# Swapping side chains on a nanobody against ribonuclease VapC

The target is ribonuclease VapC from Chloroflexota.

Target sequence: MKICLLRGKTQKLKRRPELNHYVLDSYAVLALLGNEPGASRVEKLMLQAQSGKIKLWMSLINLGEVAYIIERRWGVEKLRAMLAYLEATALLLAEVNKDQVLAAAHIKATYTVGYADAFAIALAKQHTAVLVTGDPEYRQLEHQIDIEWLAE

Starting nanobody, numbered sequentially along the chain: QVQLQESGGGLVQAGGSLRLSCAASGRTFDINIMGWFRQAPGTEREFVAAIRWPSGTPYYADSVKGRFTISIDKAKNTVYLQMNSLKPEDTAVYYCAAFEWTKSGELYLYWGQGTQVTVSS

Here is the predicted structure of the unmutated complex.
Amino acid sequence: MKICLLRGKTQKLKRRPELNHYVLDSYAVLALLGNEPGASRVEKLMLQAQSGKIKLWMSLINLGEVAYIIERRWGVEKLRAMLAYLEATALLLAEVNKDQVLAAAHIKATYTVGYADAFAIALAKQHTAVLVTGDPEYRQLEHQIDIEWLAE
Amino acid sequence: QVQLQESGGGLVQAGGSLRLSCAASGRTFDINIMGWFRQAPGTEREFVAAIRWPSGTPYYADSVKGRFTISIDKAKNTVYLQMNSLKPEDTAVYYCAAFEWTKSGELYLYWGQGTQVTVSS
């Protein structure tokens, strides 16, 4: 796509490179941190984000879910170290405003998904992004958003 | 279990360089991230740099980007931190850290004993 953009001034109808957006939910981040199946794909997305080839997002609500899972099971010291690691990556932590809350609420009212999942979906819709996950609850939304399924 | 031993700390003038080493020994099972944290007196331990297995991808705190380089020698189970253009603000005890996620889903965090880095102006 970037090659087409570089040449696109004289080449009509060629598809120019577009910056793809991806959203990670809690499943994807936990898979990365735990080196589970799918971790290598999430790591490749991190590399692409670091080089500027894509935008890689996570809602702060989903970060909060990762945080309580880690703290509940393994304690605050391990959580702090893992949060410091994530903050050093190119992951963009999306703030939550009223519009995002109401968009997530609408999704939660319409589909049988967790409330935190609704924020990941709303963020994916906002950025016309590919949602990266392995959580089967998202199958209800395959016609509403693009989903990339992580391996198991 | 896993023991981490740092070396390479010392006293250096501002603008100078040091190379820290961290050798991992013992039962080095599913270690998937190794890195460095540092702690100055009266502060919390702060992240410096990490390297992830198996990709070898490095990650850096903003305060050290462009000056520090993390690398690994897998044959020696050793992680290095090359520290260039050192500043008095880099003065701290540097701790090696390793994360292990076992196949049973347990998370272990290992720390070295620390090595002092002192940067004089």
């Amino acid at each position: 796509m970037k090659i087409c953009l570089l040449r696109g001034k004289t080449q009509k109808l060629k598809r120019r490179p577009e910056l793809n957006h991806y959203v990670l939910d809690s499943y994807a981040v936990l898979a990365l941190l735990g080196n589970e199946p799918g971790a290598s794909r999430v790591e490749k997305l991190m590399l692409q984000a670091q080089s500027g080839k894509i935008k890689l997002w996570m809602s702060l609500i989903n970060l909060g879910e990762v945080a309580y899972i880690i703290e509940r099971r393994w304690g605050v010291e391990k959580l702090r170290a893992m949060l410091a690691y994530l903050e050093a990556t190119a992951l963009l932590l999306a703030e939550v405003n009223k519009d995002q809350v109401l968009a997530a609420a609408h999704i939660k009212a319409t589909y049988t998904v967790g409330y935190a999942d609704a924020f990941a979906i709303a963020l994916a819709k906002q950025h016309t992004a590919v949602l990266v996950t392995g959580d089967p609850e998202y199958r209800q939304l395959e016609h509403q958003i693009d989903i990339e399924w992580l391996a198991e | 279990q896993v023991q981490l031993q740092e070396s390479g700390g010392g006293l250096v003038q501002a603008g100078g360089s040091l190379r820290l080493s961290c050798a991992a020994s013992g039962r080095t099972f599913d270690i998937n991230i190794m890195g460095w944290f540092r702690q100055a007196p009266g502060t919390e331990r702060e992240f410096v740099a990490a390297i992830r297995w198996p990709s070898g991808t490095p990650y850096y705190a903003d305060s050290v980007k462009g000056r520090f380089t993390i690398s690994i020698d897998k044959a020696k189970n050793t992680v290095y931190l090359q520290m260039n253009s050192l500043k008095p603000e880099d003065t701290a005890v540097y701790y090696c850290a390793a994360f292990e996620w076992t196949k049973s889903g347990e998370l272990y965090l290992y720390w070295g004993q620390g090595t002092q880095v002192t940067v004089s102006s």

Every structure here is computed, and every binding outcome is a prediction from a modelled interface, not a measurement.

## Step 1: Leu107 to Arg, Tyr108 to Glu

In the binder's CDR3, Leu107 rests against target Trp74, Lys78 and Met82, while Tyr108 grazes Lys78. How do these swaps affect the predicted favourability of binding?

It drops sharply, and no reliable pose emerges. Arginine probably suits a greasy patch beside a lysine poorly, though Glu108 may share the blame.

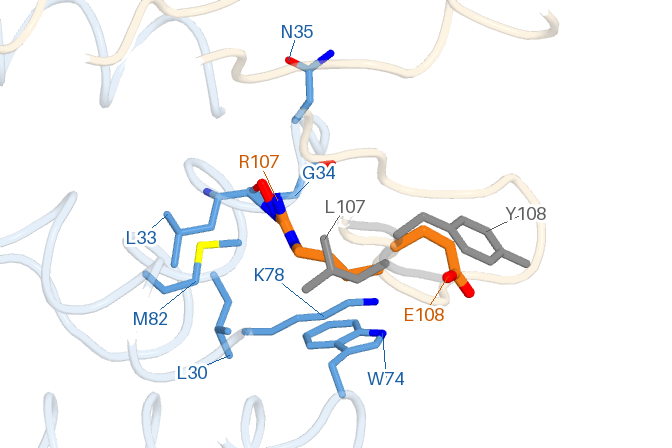
Leu107 to Arg and Tyr108 to Glu near target Trp74, Lys78 and Met82, with old side chains gray, new ones orange and target residues blue. Throughout, dashed lines are the polar contacts of just the one model drawn; the description keeps to bonds found in a majority of the models.

## Step 2: Thr57 to Tyr, Tyr59 to Phe, Trp101 to Met

In CDR2, Thr57 hydrogen-bonds to target Glu43, and Tyr59 lies against Tyr85, Ala88 and Thr89. CDR3's Trp101 covers target Leu33, Gly34, Trp74 and Met82, bonding to Leu33's backbone. Is this set predicted to enhance affinity, reduce it or leave it alone?

It reduces it greatly, leaving no trustworthy pose. Removing several hydrogen-bonding groups together may be too much.

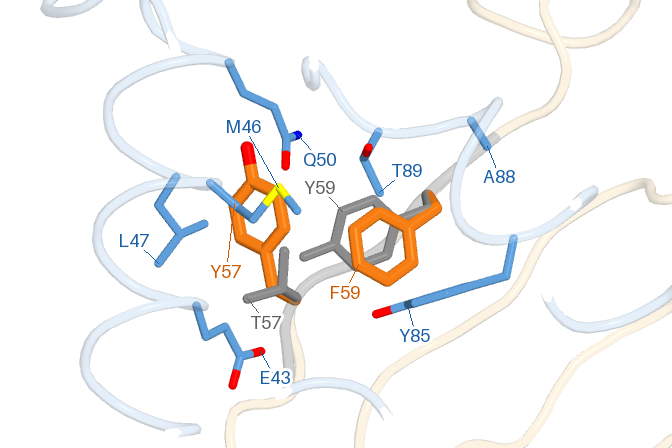
Tyr59 to Phe and Thr57 to Tyr, overlaid on the earlier pose near target Glu43 and Tyr85.

## Step 3: Asn32 to Gln, Ser55 to Phe, Leu109 to Gly

CDR1's Asn32 touches target Asn35 and bonds to Leu33's backbone. Binder Ser55 hydrogen-bonds to Glu43, and Leu109 leans on Glu77 and Lys78. Would the modelled binder hold on more firmly with these swaps?

No, far less firmly, with no convincing placement. Phenylalanine cannot replace serine's hydroxyl, and glycine has no side chain to pack, so either could contribute.

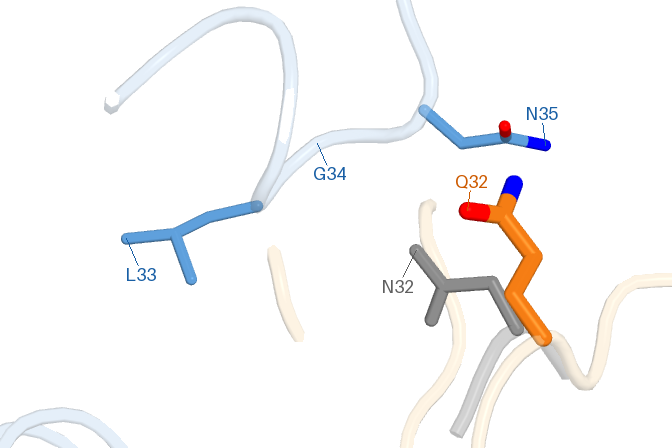
Asn32 to Gln, overlaid on the earlier pose beside target Leu33 and Asn35.

## Step 4: Pro58 to Ala, Tyr59 to Phe

Binder Pro58 only brushes target Gln50, and Tyr59 sits on Tyr85, Ala88 and Thr89. Is this pair likely to hurt the interaction?

No, it is predicted to help, and this becomes the current lead. Phe59 meets target Met46, Gln50, Tyr85 and Thr89, while Ala58 stays peripheral and binder Asn32 loses its bond to Leu33. The ring may settle better without its hydroxyl, or the loop without proline.

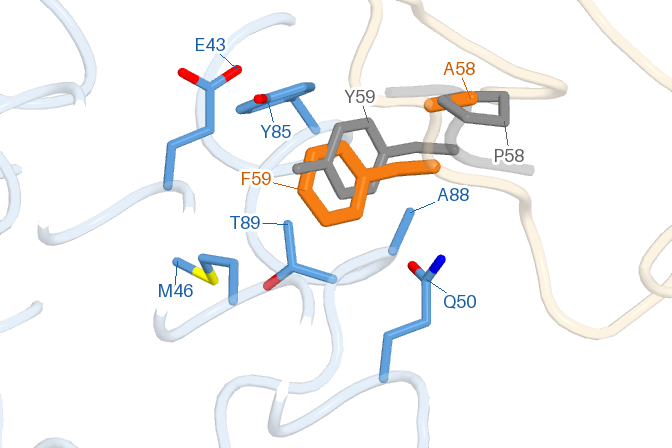
Tyr59 to Phe and Pro58 to Ala near target Met46, Gln50 and Tyr85.

## Step 5: Arg52 to Met, Thr57 to Tyr

Binder Arg52 forms a salt bridge with target Glu43, hydrogen-bonds to Asn35 and Leu32's backbone, and touches Tyr85. Thr57 bonds to Glu43 and touches Leu47. What happens to the computed favourability of binding?

It goes up, and both swaps are kept. Met52 lies against target Leu32 and Glu43. Tyr57 spreads across Met46, Leu47, Gln50 and Thr89 and hydrogen-bonds to Ala90's backbone. That broader packing plausibly outweighs the lost polar bonds.

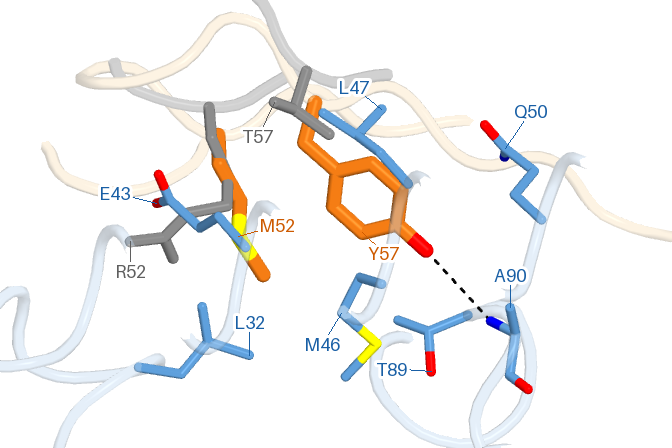
Arg52 to Met and Thr57 to Tyr among target Leu32, Glu43, Leu47 and Ala90.

## Step 6: Tyr57 to Ile, Phe59 to Tyr

Binder Tyr57 spans target Met46 to Ala90, and Phe59 contacts Tyr85, Ala88 and Thr89. Should we expect this pair to be affinity-enhancing, affinity-reducing or neutral?

Strongly affinity-reducing, with no dependable pose. Isoleucine lacks tyrosine's reach and hydroxyl, a possible cause alongside the change at 59.

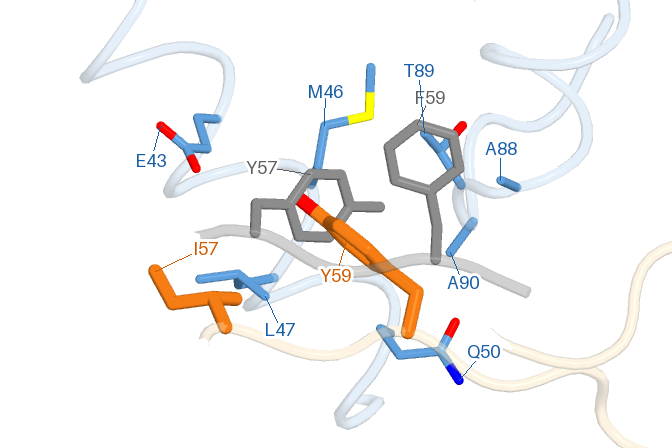
Phe59 to Tyr and Tyr57 to Ile near target Leu47, Thr89 and Ala90.

## Step 7: Ala50 to Tyr, Phe59 to Leu, Phe99 to Val

All three binder residues touch target Tyr85, and CDR3's Phe99 also meets Ala81 and Met82. Would these swaps give a firmer predicted grip?

No, a much looser one, and the binder's position becomes uncertain. A bulky residue at 50 may crowd Tyr85 while the smaller ones leave gaps.

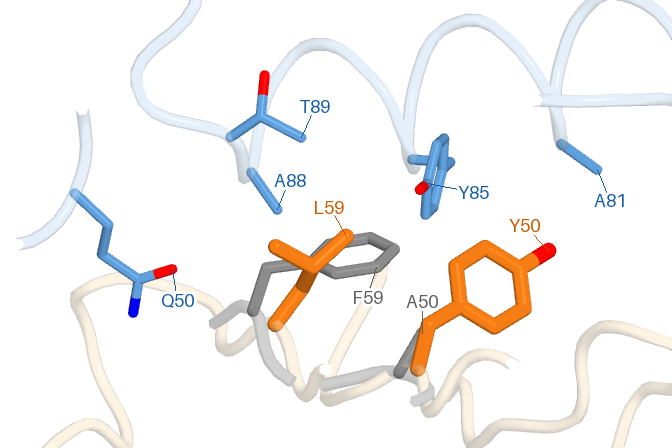
Phe59 to Leu and Ala50 to Tyr around target Tyr85 and Ala88.

## Step 8: Ala97 to Ile, Leu109 to Ile

Binder Ala97 skims target Tyr85, and Leu109 rests on Glu77 and Lys78. Are these isoleucines likely to hurt?

Yes, the predicted loss is large. Ile97 makes no lasting target contact, and Ile109 keeps only Lys78. These small contact changes do not explain so steep a fall.

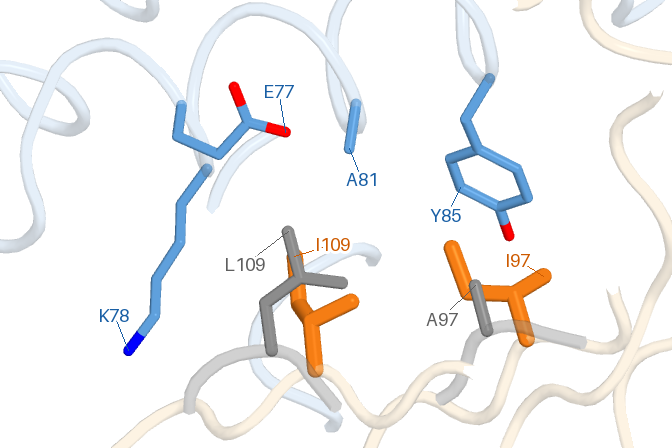
Leu109 to Ile and Ala97 to Ile near target Glu77, Lys78 and Tyr85.

## Step 9: Tyr57 to Ile, Trp101 to Phe

Binder Tyr57 covers the target's Met46 patch and bonds to Ala90, while Trp101 touches Leu33, Gly34 and Trp74. Which way does predicted binding move?

It goes down. Phe101 trades target Trp74 for Met82, Ile57 reaches only Glu43 and Leu47, and binder Ser55 loses its bond to Glu43. The reduced coverage at 57 is a plausible cause.

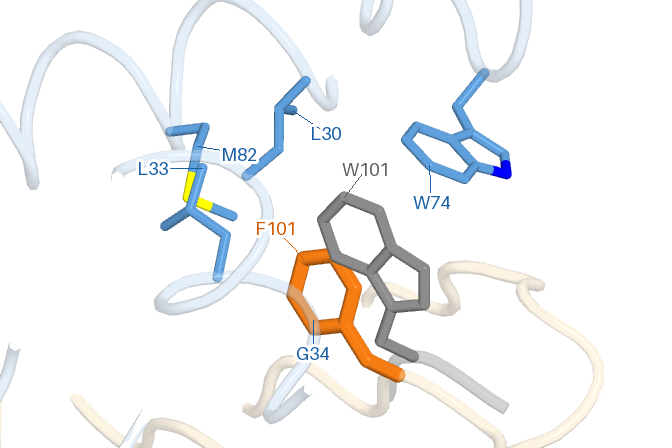
Trp101 to Phe beside target Leu33, Trp74 and Met82.

## Step 10: Met52 to Arg, Phe59 to Tyr, Trp101 to Ile

Binder Met52 touches target Leu32 and Glu43, Phe59 sits by Tyr85, and Trp101 by Trp74. Does this trio raise, lower or preserve predicted affinity?

It lowers it greatly, and no clear pose results. Arg52 and Tyr59 both worked in the starting design, so the trouble may be Ile101 or their changed neighbours.

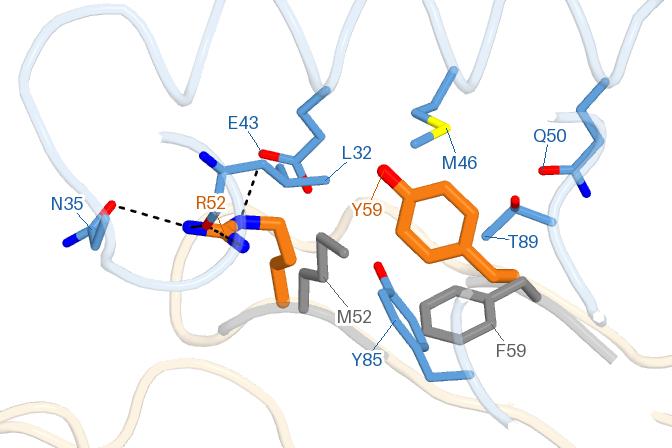
Phe59 to Tyr and Met52 to Arg near target Leu32, Glu43 and Tyr85.

## Step 11: Met52 to Tyr, Tyr57 to Leu, Leu107 to Val

Binder Met52 lies on target Leu32 and Glu43, Tyr57 stretches from Met46 to Ala90, and Leu107 contacts Trp74 and Lys78. Would this version hold tighter in the model?

No, less tightly. Tyr52 adds hydrogen bonds to target Asn35, Glu43 and Leu32's backbone, but Leu57 keeps only Met46 and Leu47. Val107 stops packing against Lys78, and binder Glu106 loses its salt bridge with Arg73. The new bonds apparently cannot repay those losses.

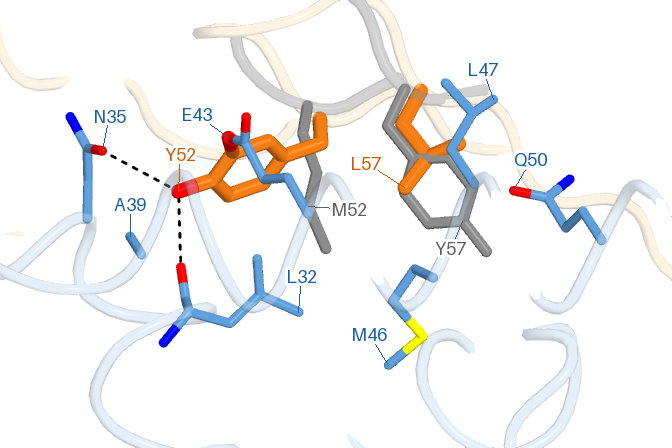
Tyr57 to Leu and Met52 to Tyr near target Asn35, Glu43 and Leu47.

## Step 12: Ser55 to Lys, Glu106 to Gln, Leu107 to Trp

Binder Ser55 bonds to target Glu43, Glu106 pairs with Arg73, and Leu107 nestles against Trp74 and Lys78. Is the interaction expected to suffer?

Yes, badly, with no credible pose. Lysine could in principle pair with Glu43, but it and tryptophan may be too large for these spots.

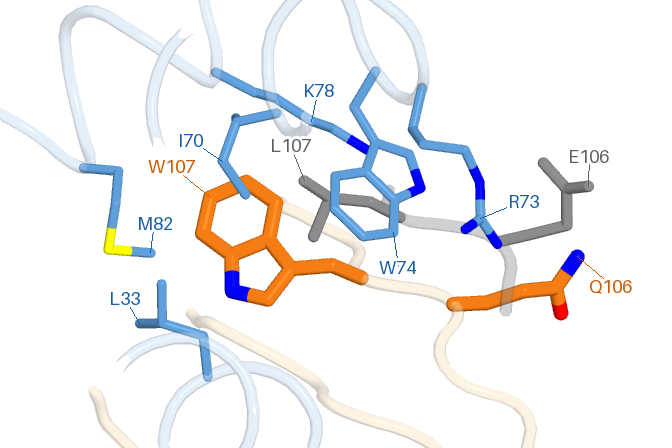
Leu107 to Trp and Glu106 to Gln near target Arg73, Trp74 and Lys78.

## Step 13: Phe59 to Tyr, Leu107 to Pro

Binder Phe59 touches target Tyr85, Ala88 and Thr89, and Leu107 both packs against Lys78 and bonds to it through its backbone. How does computed favourability respond?

It plunges, and the model finds no settled pose. Proline lacks a backbone NH and could distort CDR3, although Tyr59 may contribute too.

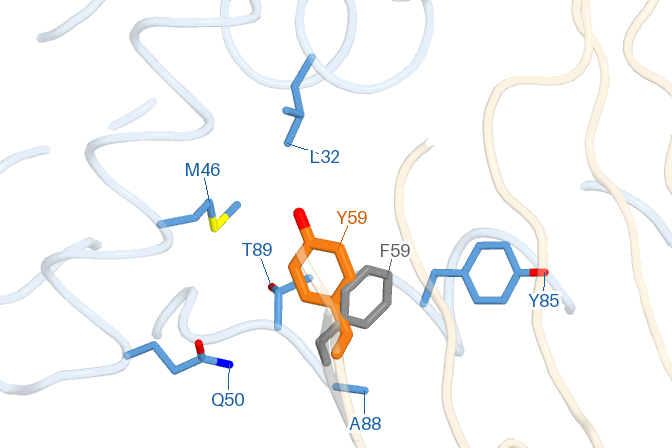
Phe59 to Tyr, overlaid on the earlier pose near target Tyr85, Ala88 and Thr89.

## Step 14: Trp101 to Met, Tyr108 to His

Binder Trp101 covers target Leu33, Gly34 and Trp74, while Tyr108 hardly reaches Lys78. Is the predicted effect enhancing, reducing or neutral?

Affinity-enhancing, and this is now the current lead. Met101 retains target Gly34 and Trp74, and His108 stays marginal. Binder Ser55 and Gly105 gain backbone bonds to Glu43 and Arg73, while Glu106's salt bridge disappears. Flexible methionine may let the loops settle, but it also featured in step 2, so context seems to matter.

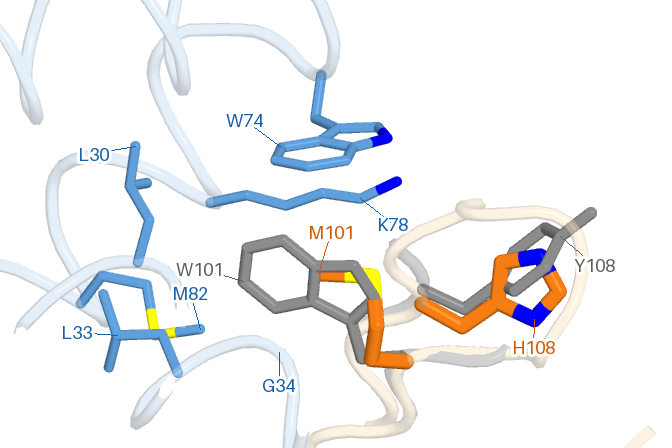
Trp101 to Met and Tyr108 to His near target Gly34, Trp74 and Lys78.

## Step 15: Tyr57 to Ile, Phe59 to Tyr

Binder Tyr57 still bridges target Met46 and Ala90, with Phe59 on Tyr85, Ala88 and Thr89. On this lead, would step 6's pair tighten the predicted hold?

No, it weakens greatly, again without a reliable pose. The altered CDR3 apparently cannot compensate.

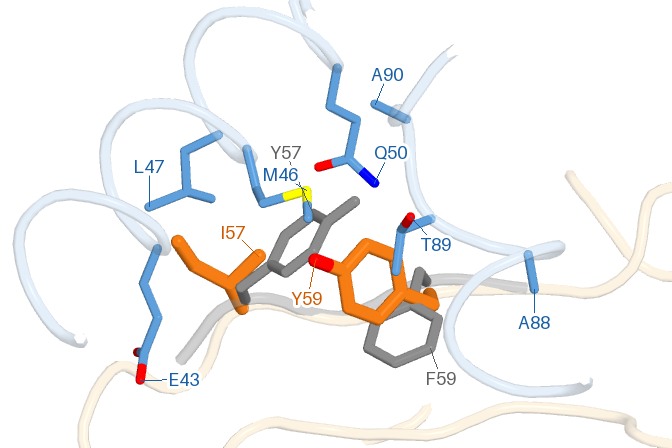
Phe59 to Tyr and Tyr57 to Ile, overlaid on the earlier pose near target Leu47 and Thr89.

## Step 16: Tyr57 to Ile, Phe59 to Tyr, His108 to Tyr

Binder Tyr57 and Phe59 flank target Thr89, and His108 just brushes Lys78. Is this combination likely to do harm?

Yes, a great deal in the model, and the binder shifts. Ile57 touches only target Gln50, Tyr59 moves onto Gln50 and Ala88 through Ala90, and Tyr108 packs against Lys78. Framework Phe37 leaves target Ala81 and Tyr85, suggesting a poorer overall seat.

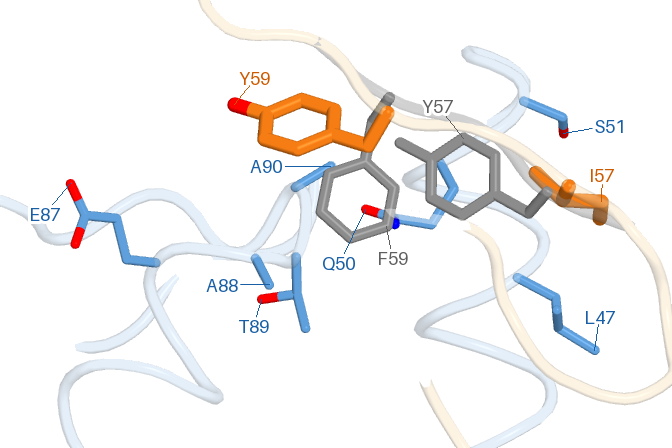
Phe59 to Tyr and Tyr57 to Ile near target Gln50 and Thr89, with the old binder overlaid on the new pose.

## Step 17: Asn32 to Thr, Pro54 to Asn, Phe99 to Leu

Binder Asn32 touches target Asn35, Pro54 grazes Glu43, and Phe99 contacts Ala81, Met82 and Tyr85. What becomes of predicted binding?

It improves, and the swaps stay. Thr32 keeps target Asn35, Asn54 skims Asn35 and Glu43, and Leu99 touches only Met82. The contacts do not explain the gain.

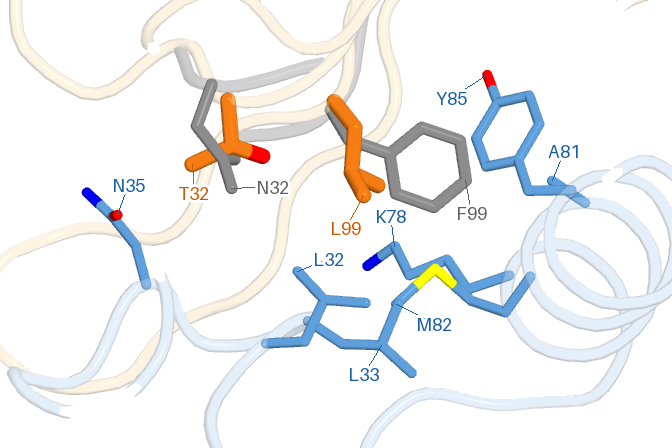
Phe99 to Leu and Asn32 to Thr near target Asn35, Met82 and Tyr85.

## The resulting design

The best design combines steps 4, 5, 14 and 17. It has a confidently modelled interface and is predicted to bind far better than the start.

Final sequence: QVQLQESGGGLVQAGGSLRLSCAASGRTFDITIMGWFRQAPGTEREFVAAIMWNSGYAFYADSVKGRFTISIDKAKNTVYLQMNSLKPEDTAVYYCAALEMTKSGELHLYWGQGTQVTVSS

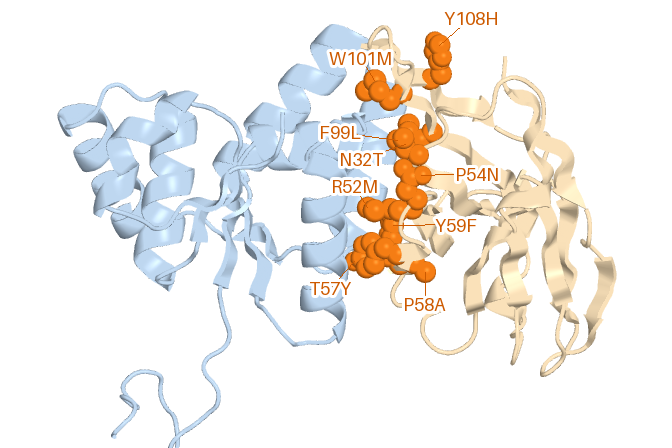
The final complex, with the target pale blue, the binder pale orange and changed side chains as orange spheres.

## What this target wants

The predictions favor hydrophobic coverage of the target's helices. Binder Ile33, Phe37, Phe47, a small Ala50 and Phe59 surround target Tyr85, while Tyr57 covers Met46 and Leu47 and bonds to Ala90's backbone. At target Glu43, they favor Ser55's small hydroxyl beside Met52, with no salt bridge required.

In CDR3, they favor medium-sized nonpolar side chains: Leu99, Met101 and Leu107 around target Trp74 and Met82, and Leu109 by Glu77. Binder Gly105 and Trp111 add hydrogen bonds to Arg73 and Glu77.

They disfavor isoleucine or leucine at 57, bulk at 55, replacing Leu107 or Leu109, and restoring Tyr59. Every swap came with others, however, so these preferences are inferences from combinations.